Design review of a minibinder against a bacterial cyclic nucleotide-binding domain-containing protein

The starting design was a 71-residue, two-helix minibinder that laid its second helix across a mostly helical face of the target, a bacterial cyclic nucleotide-binding domain-containing protein.

Target sequence: MLSVRKILILKKVPLFKDMTADALSILSSIAEEKVFGKSNQVFEKGDQGSSLYIIIDGSIRIHDAYDVQKASKTLAILKEGDFFGELSILGNESRSASATAVDDSVLLEIGQEPFHRMLMENFDLSKNLISTLADRIRQLTNKLQD

Starting design: DAELERETAQQMALFRRLLQLAEDAEKSGTLSTKRKNEVMFYVSQGLAGVHRRLAGVLKRKRAKAAARARQ

The two are predicted to dock like this:
């Protein structure tokens, strides 16, 4: 992927909203493109994960069981512009759920250490991360009421 | 249950309050940007913990419902 195109794609990701051109350039240099075919697993619950992923094309199912076809075990369906895998790198813990590609998907992978440095250096990144986590917590709270 | 929802709401309110205090303190010059970012990182870790706990509760609730459906 051309670096200019990668920066333009990153600029549209909600997690990176309001970040400077310099910060987006750094993100472009640390992000690694990963491709997953339909139904391929990105990671499994219990894995030692050290990366966060951003969906730039396709969709990812977050789930608790090995059965990709049973919606009752789905925790979330994430789409282009969403991120996942942050819980284990924020808490330095194993993956709390499995992630599987629903469609052929292209992801950007960012390692734990560079991501922590970006958080410490970029207020807007931290603000966007906190806002997204708060929204996801609200969604889980609503599901518990069902 | 209702106790879990109340405790979660209290934790979220505490984090929201800490963020507002840090932002206000930075704007007034009484807190450095570096220290504000440290507070932000600490809050993000706390939110990850809340999310993990709620997801675990949801998993157990769904497992109990599935078991009851089988009789």

Along that helix, binder Met40 and Phe41 lay beside target Phe123 and Met120, binder Leu47 and His51 met target Ile137, and binder Leu54 and Leu58 reached target Leu144. The first helix contributed Met12 and Leu19. Every structure here, and every rise, fall or lack of change in binding, was calculated rather than measured.

1. L58Y sent computed binding far below that of the starting design. Binder Leu58 had rested against target Lys143 and Leu144, whereas the tyrosine variant could not be placed reliably. The larger, polar-tipped ring may not have fitted there.

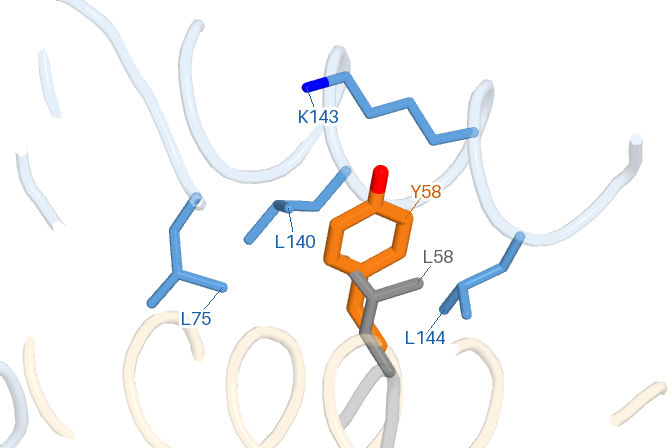
L58Y near target Leu75, Leu140, Lys143 and Leu144, with the old side chain gray, the new one orange and target residues blue. Dashes in these pictures mark polar contacts in a single prediction; only those that persist from model to model count as bonds in the text.

2. L47M also scored far below the starting design. Binder Leu47 had sat among target Ile130, Leu133 and Ile137, and no dependable pose emerged with methionine. Both side chains are hydrophobic, so this patch probably preferred leucine's branched shape to a longer, more flexible chain.

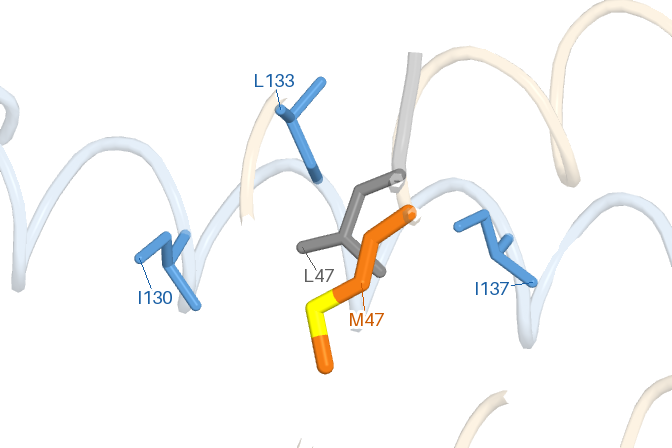
L47M laid onto the earlier pose, beside target Ile130, Leu133 and Ile137.

3. H51W made the design far less likely to bind, by the model. Binder His51 had been surrounded by target Leu87, Arg136, Ile137 and Leu140. The variant's placement was uncertain, and tryptophan's double ring plausibly crowded the site.

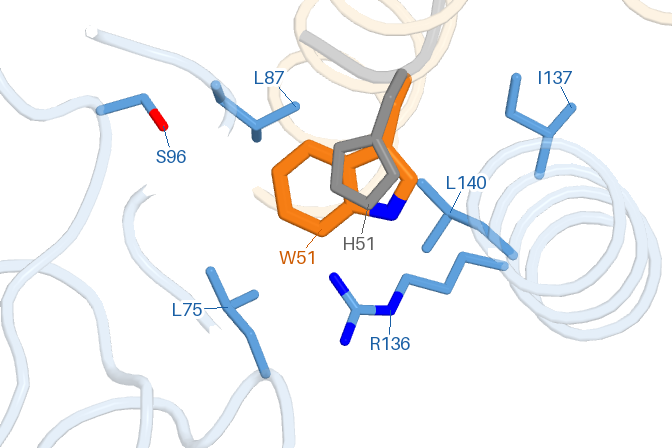
H51W among target Leu87, Arg136, Ile137 and Leu140.

4. With S44R, computed binding went down steeply. The binder's small Ser44 had lain against target Leu90, and the arginine variant found no convincing position. A long, charged side chain was probably hard to accommodate on this nonpolar surface.

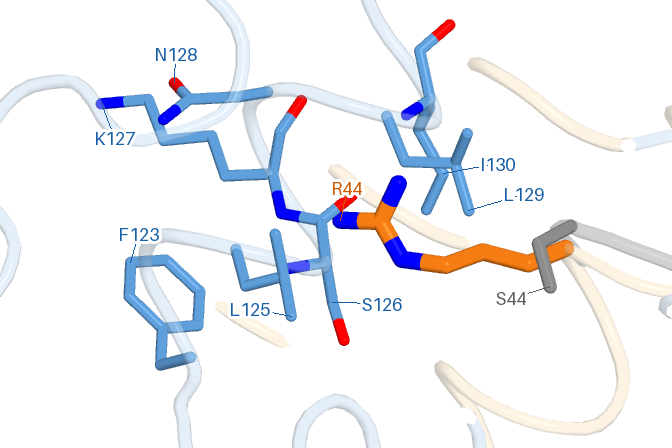
S44R laid onto the earlier pose, near target Ser126, Lys127, Leu129 and Ile130.

5. E38Q scored above the starting design and became the current lead. Binder residue 38 leaned on target Met120 before and after, while binder Gln45 gained packing against target Leu90. A neutral amide may have suited the neighboring methionine better than a charge did, at least in this sequence.

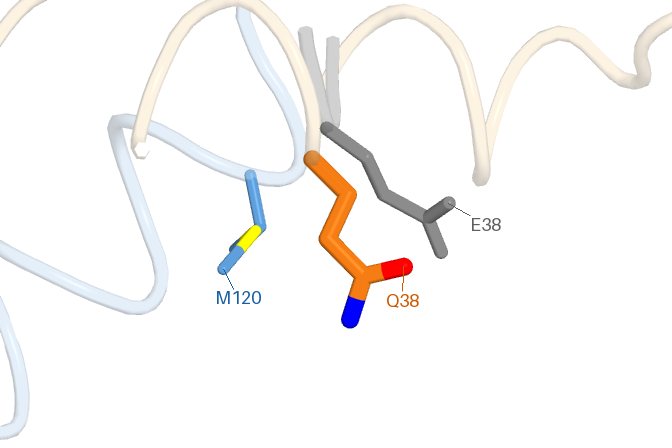
E38Q beside target Met120.

6. M40L and R52K together scored far below the current lead. Binder Leu40 kept target Phe123, Ser126 and Ile130 but lost methionine's reach to Lys127. Binder Lys52 retained the salt bridge to target Glu93 and touched Ser96, but lacked arginine's hydrogen bond to the target Ser94 backbone. Either mutation, or both, could have been responsible.

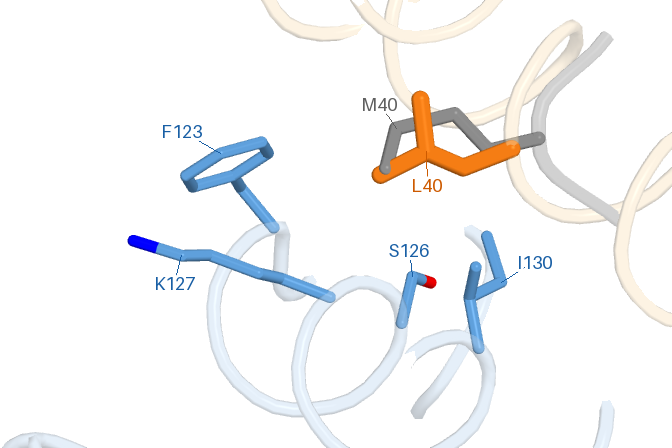
M40L with target Phe123, Ser126, Lys127 and Ile130.

7. Pairing Q38E with F41L drove computed binding sharply down. Binder residue 38 still met target Met120. Binder Phe41 had spanned target His116, Leu119 and Met120, while leucine reached only Met120. Losing the broad aromatic surface was a plausible cause, though the pair also undid the earlier favorable mutation.

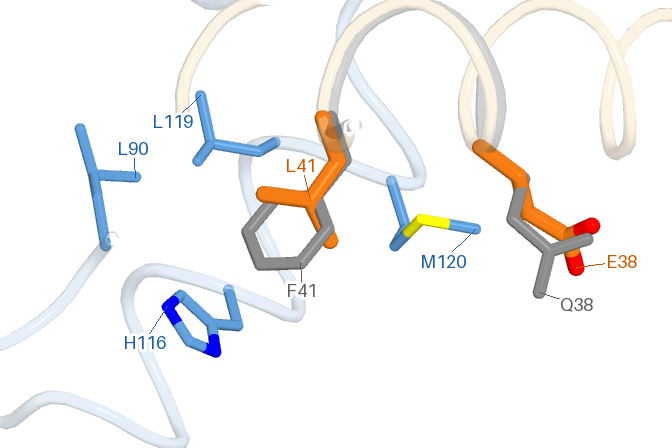
F41L and Q38E near target Leu90, His116, Leu119 and Met120.

8. The T8I variant was, by the model, much less likely to bind than the current lead. Thr8, on the binder's first helix, had grazed target Ile137 and Thr141, and isoleucine held no lasting contact. Binder Glu5 lost target Thr141 as binder Leu54 gained target Ile137. These shifts did not readily explain so large a drop.

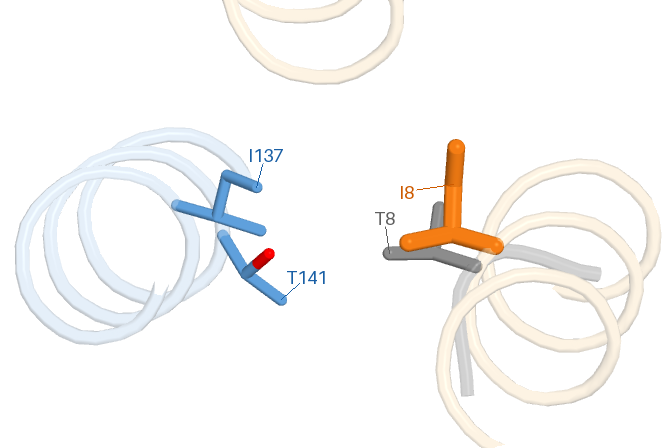
T8I near target Ile137 and Thr141.

9. With L14E and Q38E, computed binding went up, and this variant became the current lead. Binder residue 14 had no stable target contact in either form, and the restored Glu38 only brushed target Met120. Binder Glu23 and Glu26 gained contact with target Phe123, while binder Glu5 and Gln45 lost their packing against target Thr141 and Leu90, respectively. The benefit may have been indirect.

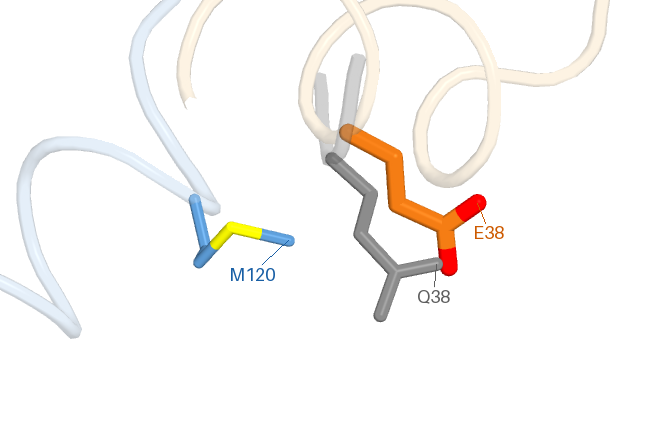
Q38E beside target Met120.

10. E38Q, now alongside Glu14, scored about level with the current lead and was not kept. Either side chain only skimmed target Met120. This pointed to L14E as the source of the preceding gain, and suggested that glutamine's advantage depended on the surrounding sequence.

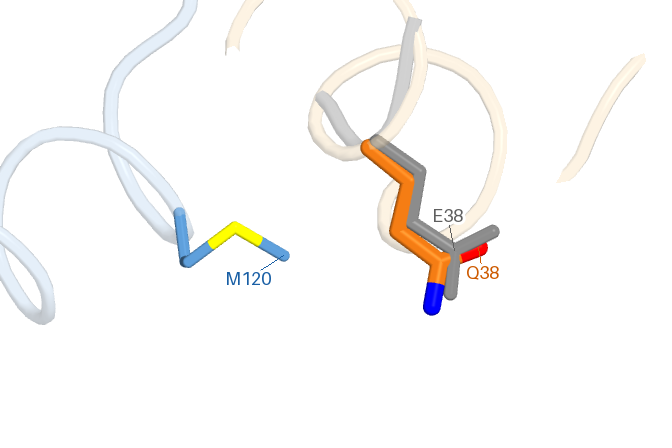
E38Q and target Met120.

11. A65R left computed binding essentially unchanged, so alanine stayed. Ala65, late in the binder's second helix, had no regular partner, and arginine made only glancing contact with target Asp146. Opposite charges meeting so loosely probably offered little.

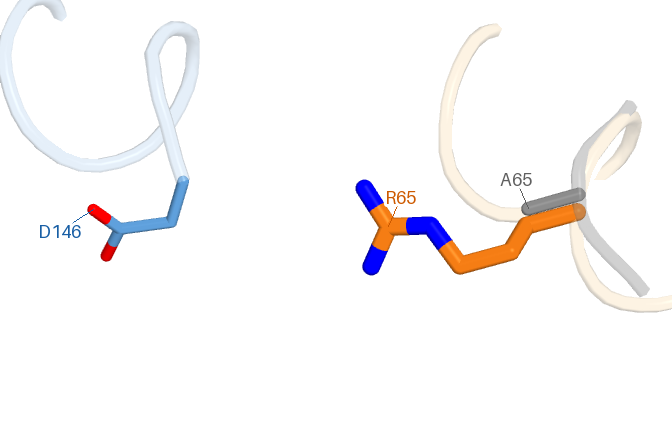
A65R near target Asp146.

12. N37L made the design more likely to bind, by the model, and joined L14E in the current lead. Binder Asn37 had touched target Met120 and hydrogen-bonded to its backbone. Leucine gave up that bond but nestled against target Met120, Glu121 and Phe123. Binder Phe41 also gained target Leu90, while binder Glu23 and Glu26 left Phe123. Wider nonpolar packing apparently outweighed the losses.

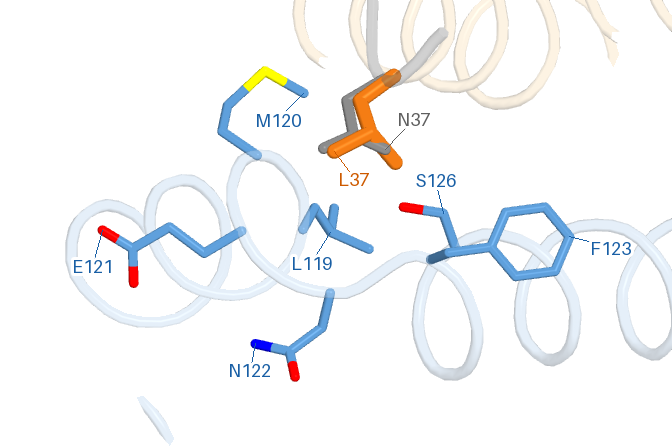
N37L with target Met120, Glu121 and Phe123.

13. L47V scored far below the current lead. Valine kept target Leu133 but lost Ile130 and Ile137, probably because it was too short. Binder Phe41 and Ser44 also came away from target Leu90, and binder Leu54 moved from target Leu144 to Ile137, suggesting a disturbance along the helix. With methionine also disfavored, the site seemed to need both leucine's reach and its shape.

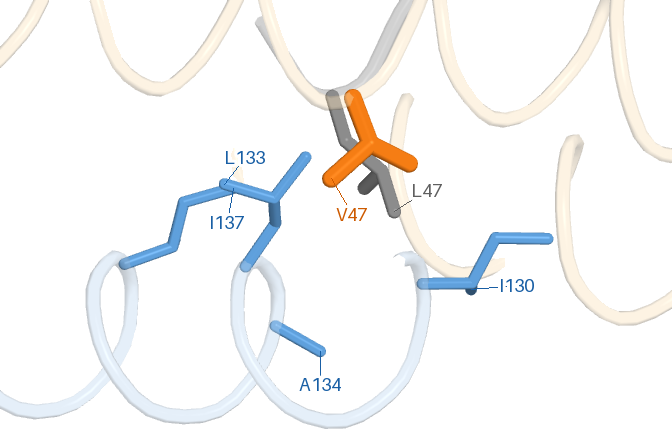
L47V facing target Ile130, Leu133, Ala134 and Ile137.

14. After R70H, computed binding held steady, and the current lead stood. Neither side chain, near the binder's C-terminus, engaged the target consistently. Binder Glu5 gained packing against target Gln145 and binder Lys59 lost target Leu75, with no evident net effect.

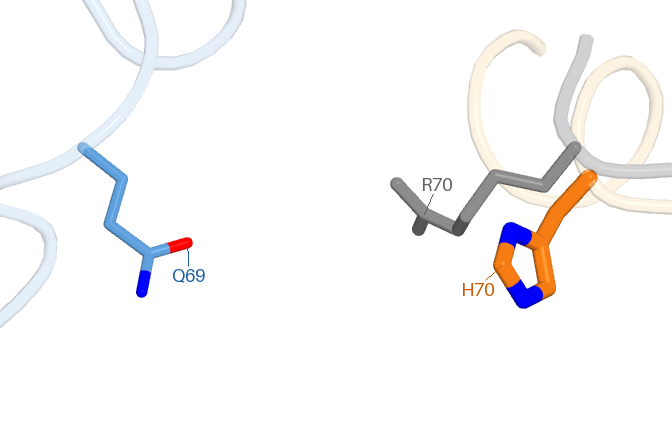
R70H with target Gln69.

15. K61I was about as likely to bind as the current lead, by the model, and was not carried forward. Binder Lys61 had pressed against target Leu144 and hydrogen-bonded to its backbone, whereas isoleucine scarcely reached it. These peripheral contacts appeared dispensable.

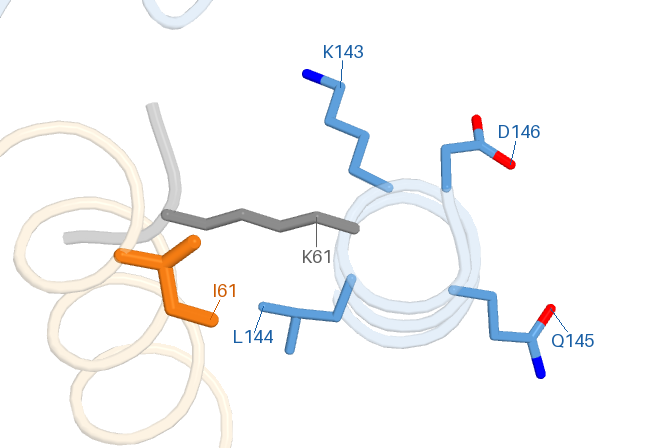
K61I near target Lys143, Leu144, Gln145 and Asp146.

16. L58D brought computed binding down. Aspartate lost leucine's contacts with target Lys143 and Leu144. Binder His51 also parted from target Leu140, and binder Lys59 stopped packing against target Asp64 and Leu75. Taken with the tyrosine result, this suggested that position 58 called for a medium-sized nonpolar side chain.

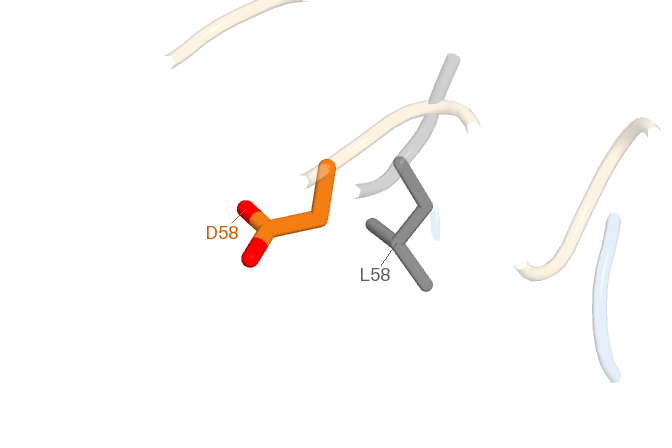
L58D with the old binder laid onto the new pose, and no target residue near enough to draw.

17. The combination of E38I and L54F scored far below the current lead. Binder Glu38 had only grazed target Met120, while binder Leu54 had lain against target Leu140 and Leu144. The variant gave no trustworthy pose. Crowding by phenylalanine was one possibility, but neither mutation was tried alone.

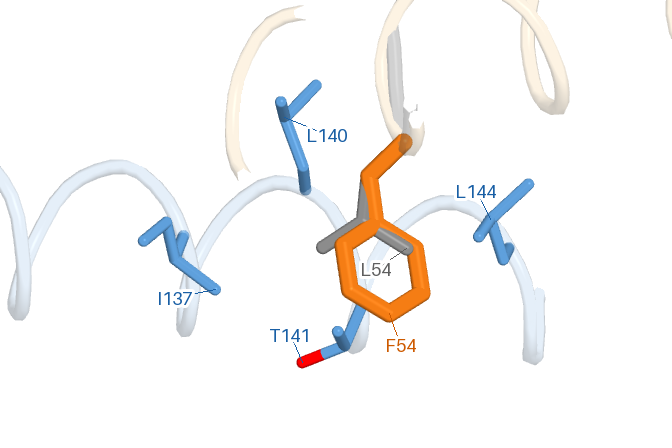
L54F among target Ile137, Leu140, Thr141 and Leu144.

18. L4Q made no appreciable difference to computed binding and was not adopted. Binder Leu4 had lightly touched target Leu144, and glutamine made no persistent contact, so that touch probably contributed little.

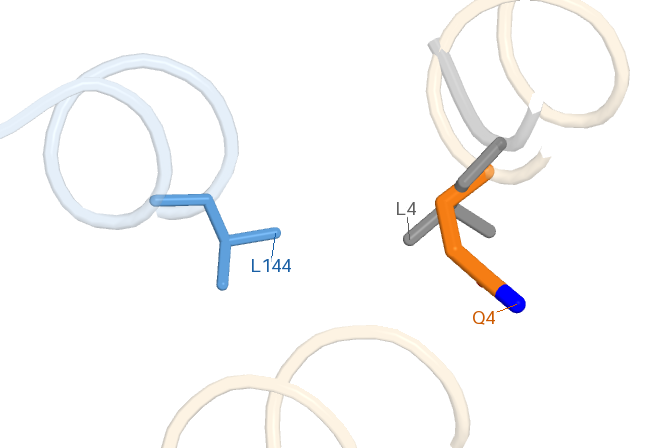
L4Q near target Leu144.

The best design overall was variant 12, which carried L14E and N37L, with position 38 back at glutamate. It scored far above the starting design, and its interface was predicted with confidence.

Final design: DAELERETAQQMAEFRRLLQLAEDAEKSGTLSTKRKLEVMFYVSQGLAGVHRRLAGVLKRKRAKAAARARQ

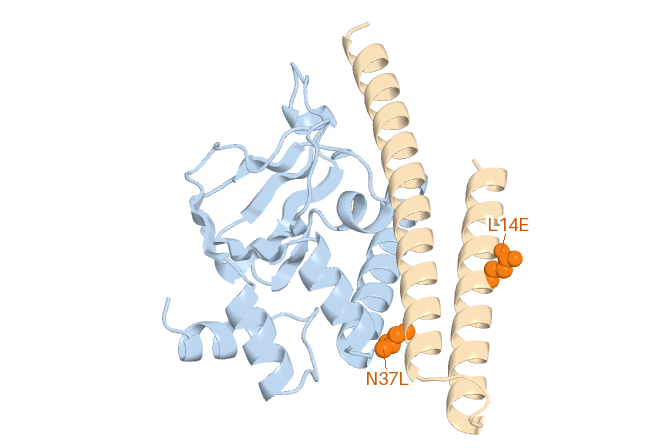
The final complex, with the target pale blue, the binder pale orange and the L14E and N37L side chains as orange spheres.

The predictions favored a binder helix with closely fitted, mostly nonpolar side chains along the target surface from Met120 to Leu144. They preferred leucine at binder position 37, against target Met120 and Phe123; at 47, against target Ile130, Leu133 and Ile137; and at 58, against target Lys143 and Leu144. They also favored keeping the binder's small Ser44 by target Leu90 and its compact His51 ring by target Leu87 and Leu140. Binder Met40, Phe41, Leu54 and Arg52, with its salt bridge to target Glu93, looked worth retaining, although each was changed only in a pair. Away from the interface, glutamate was favored at binder position 14, for reasons the contacts left unclear.

The changes to avoid, by the model, were much bulkier side chains at binder positions 44, 51 and 58, a shorter or more flexible one at 47, and an acidic one at 58. The peripheral mutations at positions 4, 61, 65 and 70 changed little, but T8I showed that even a lightly engaged position could carry a large predicted cost.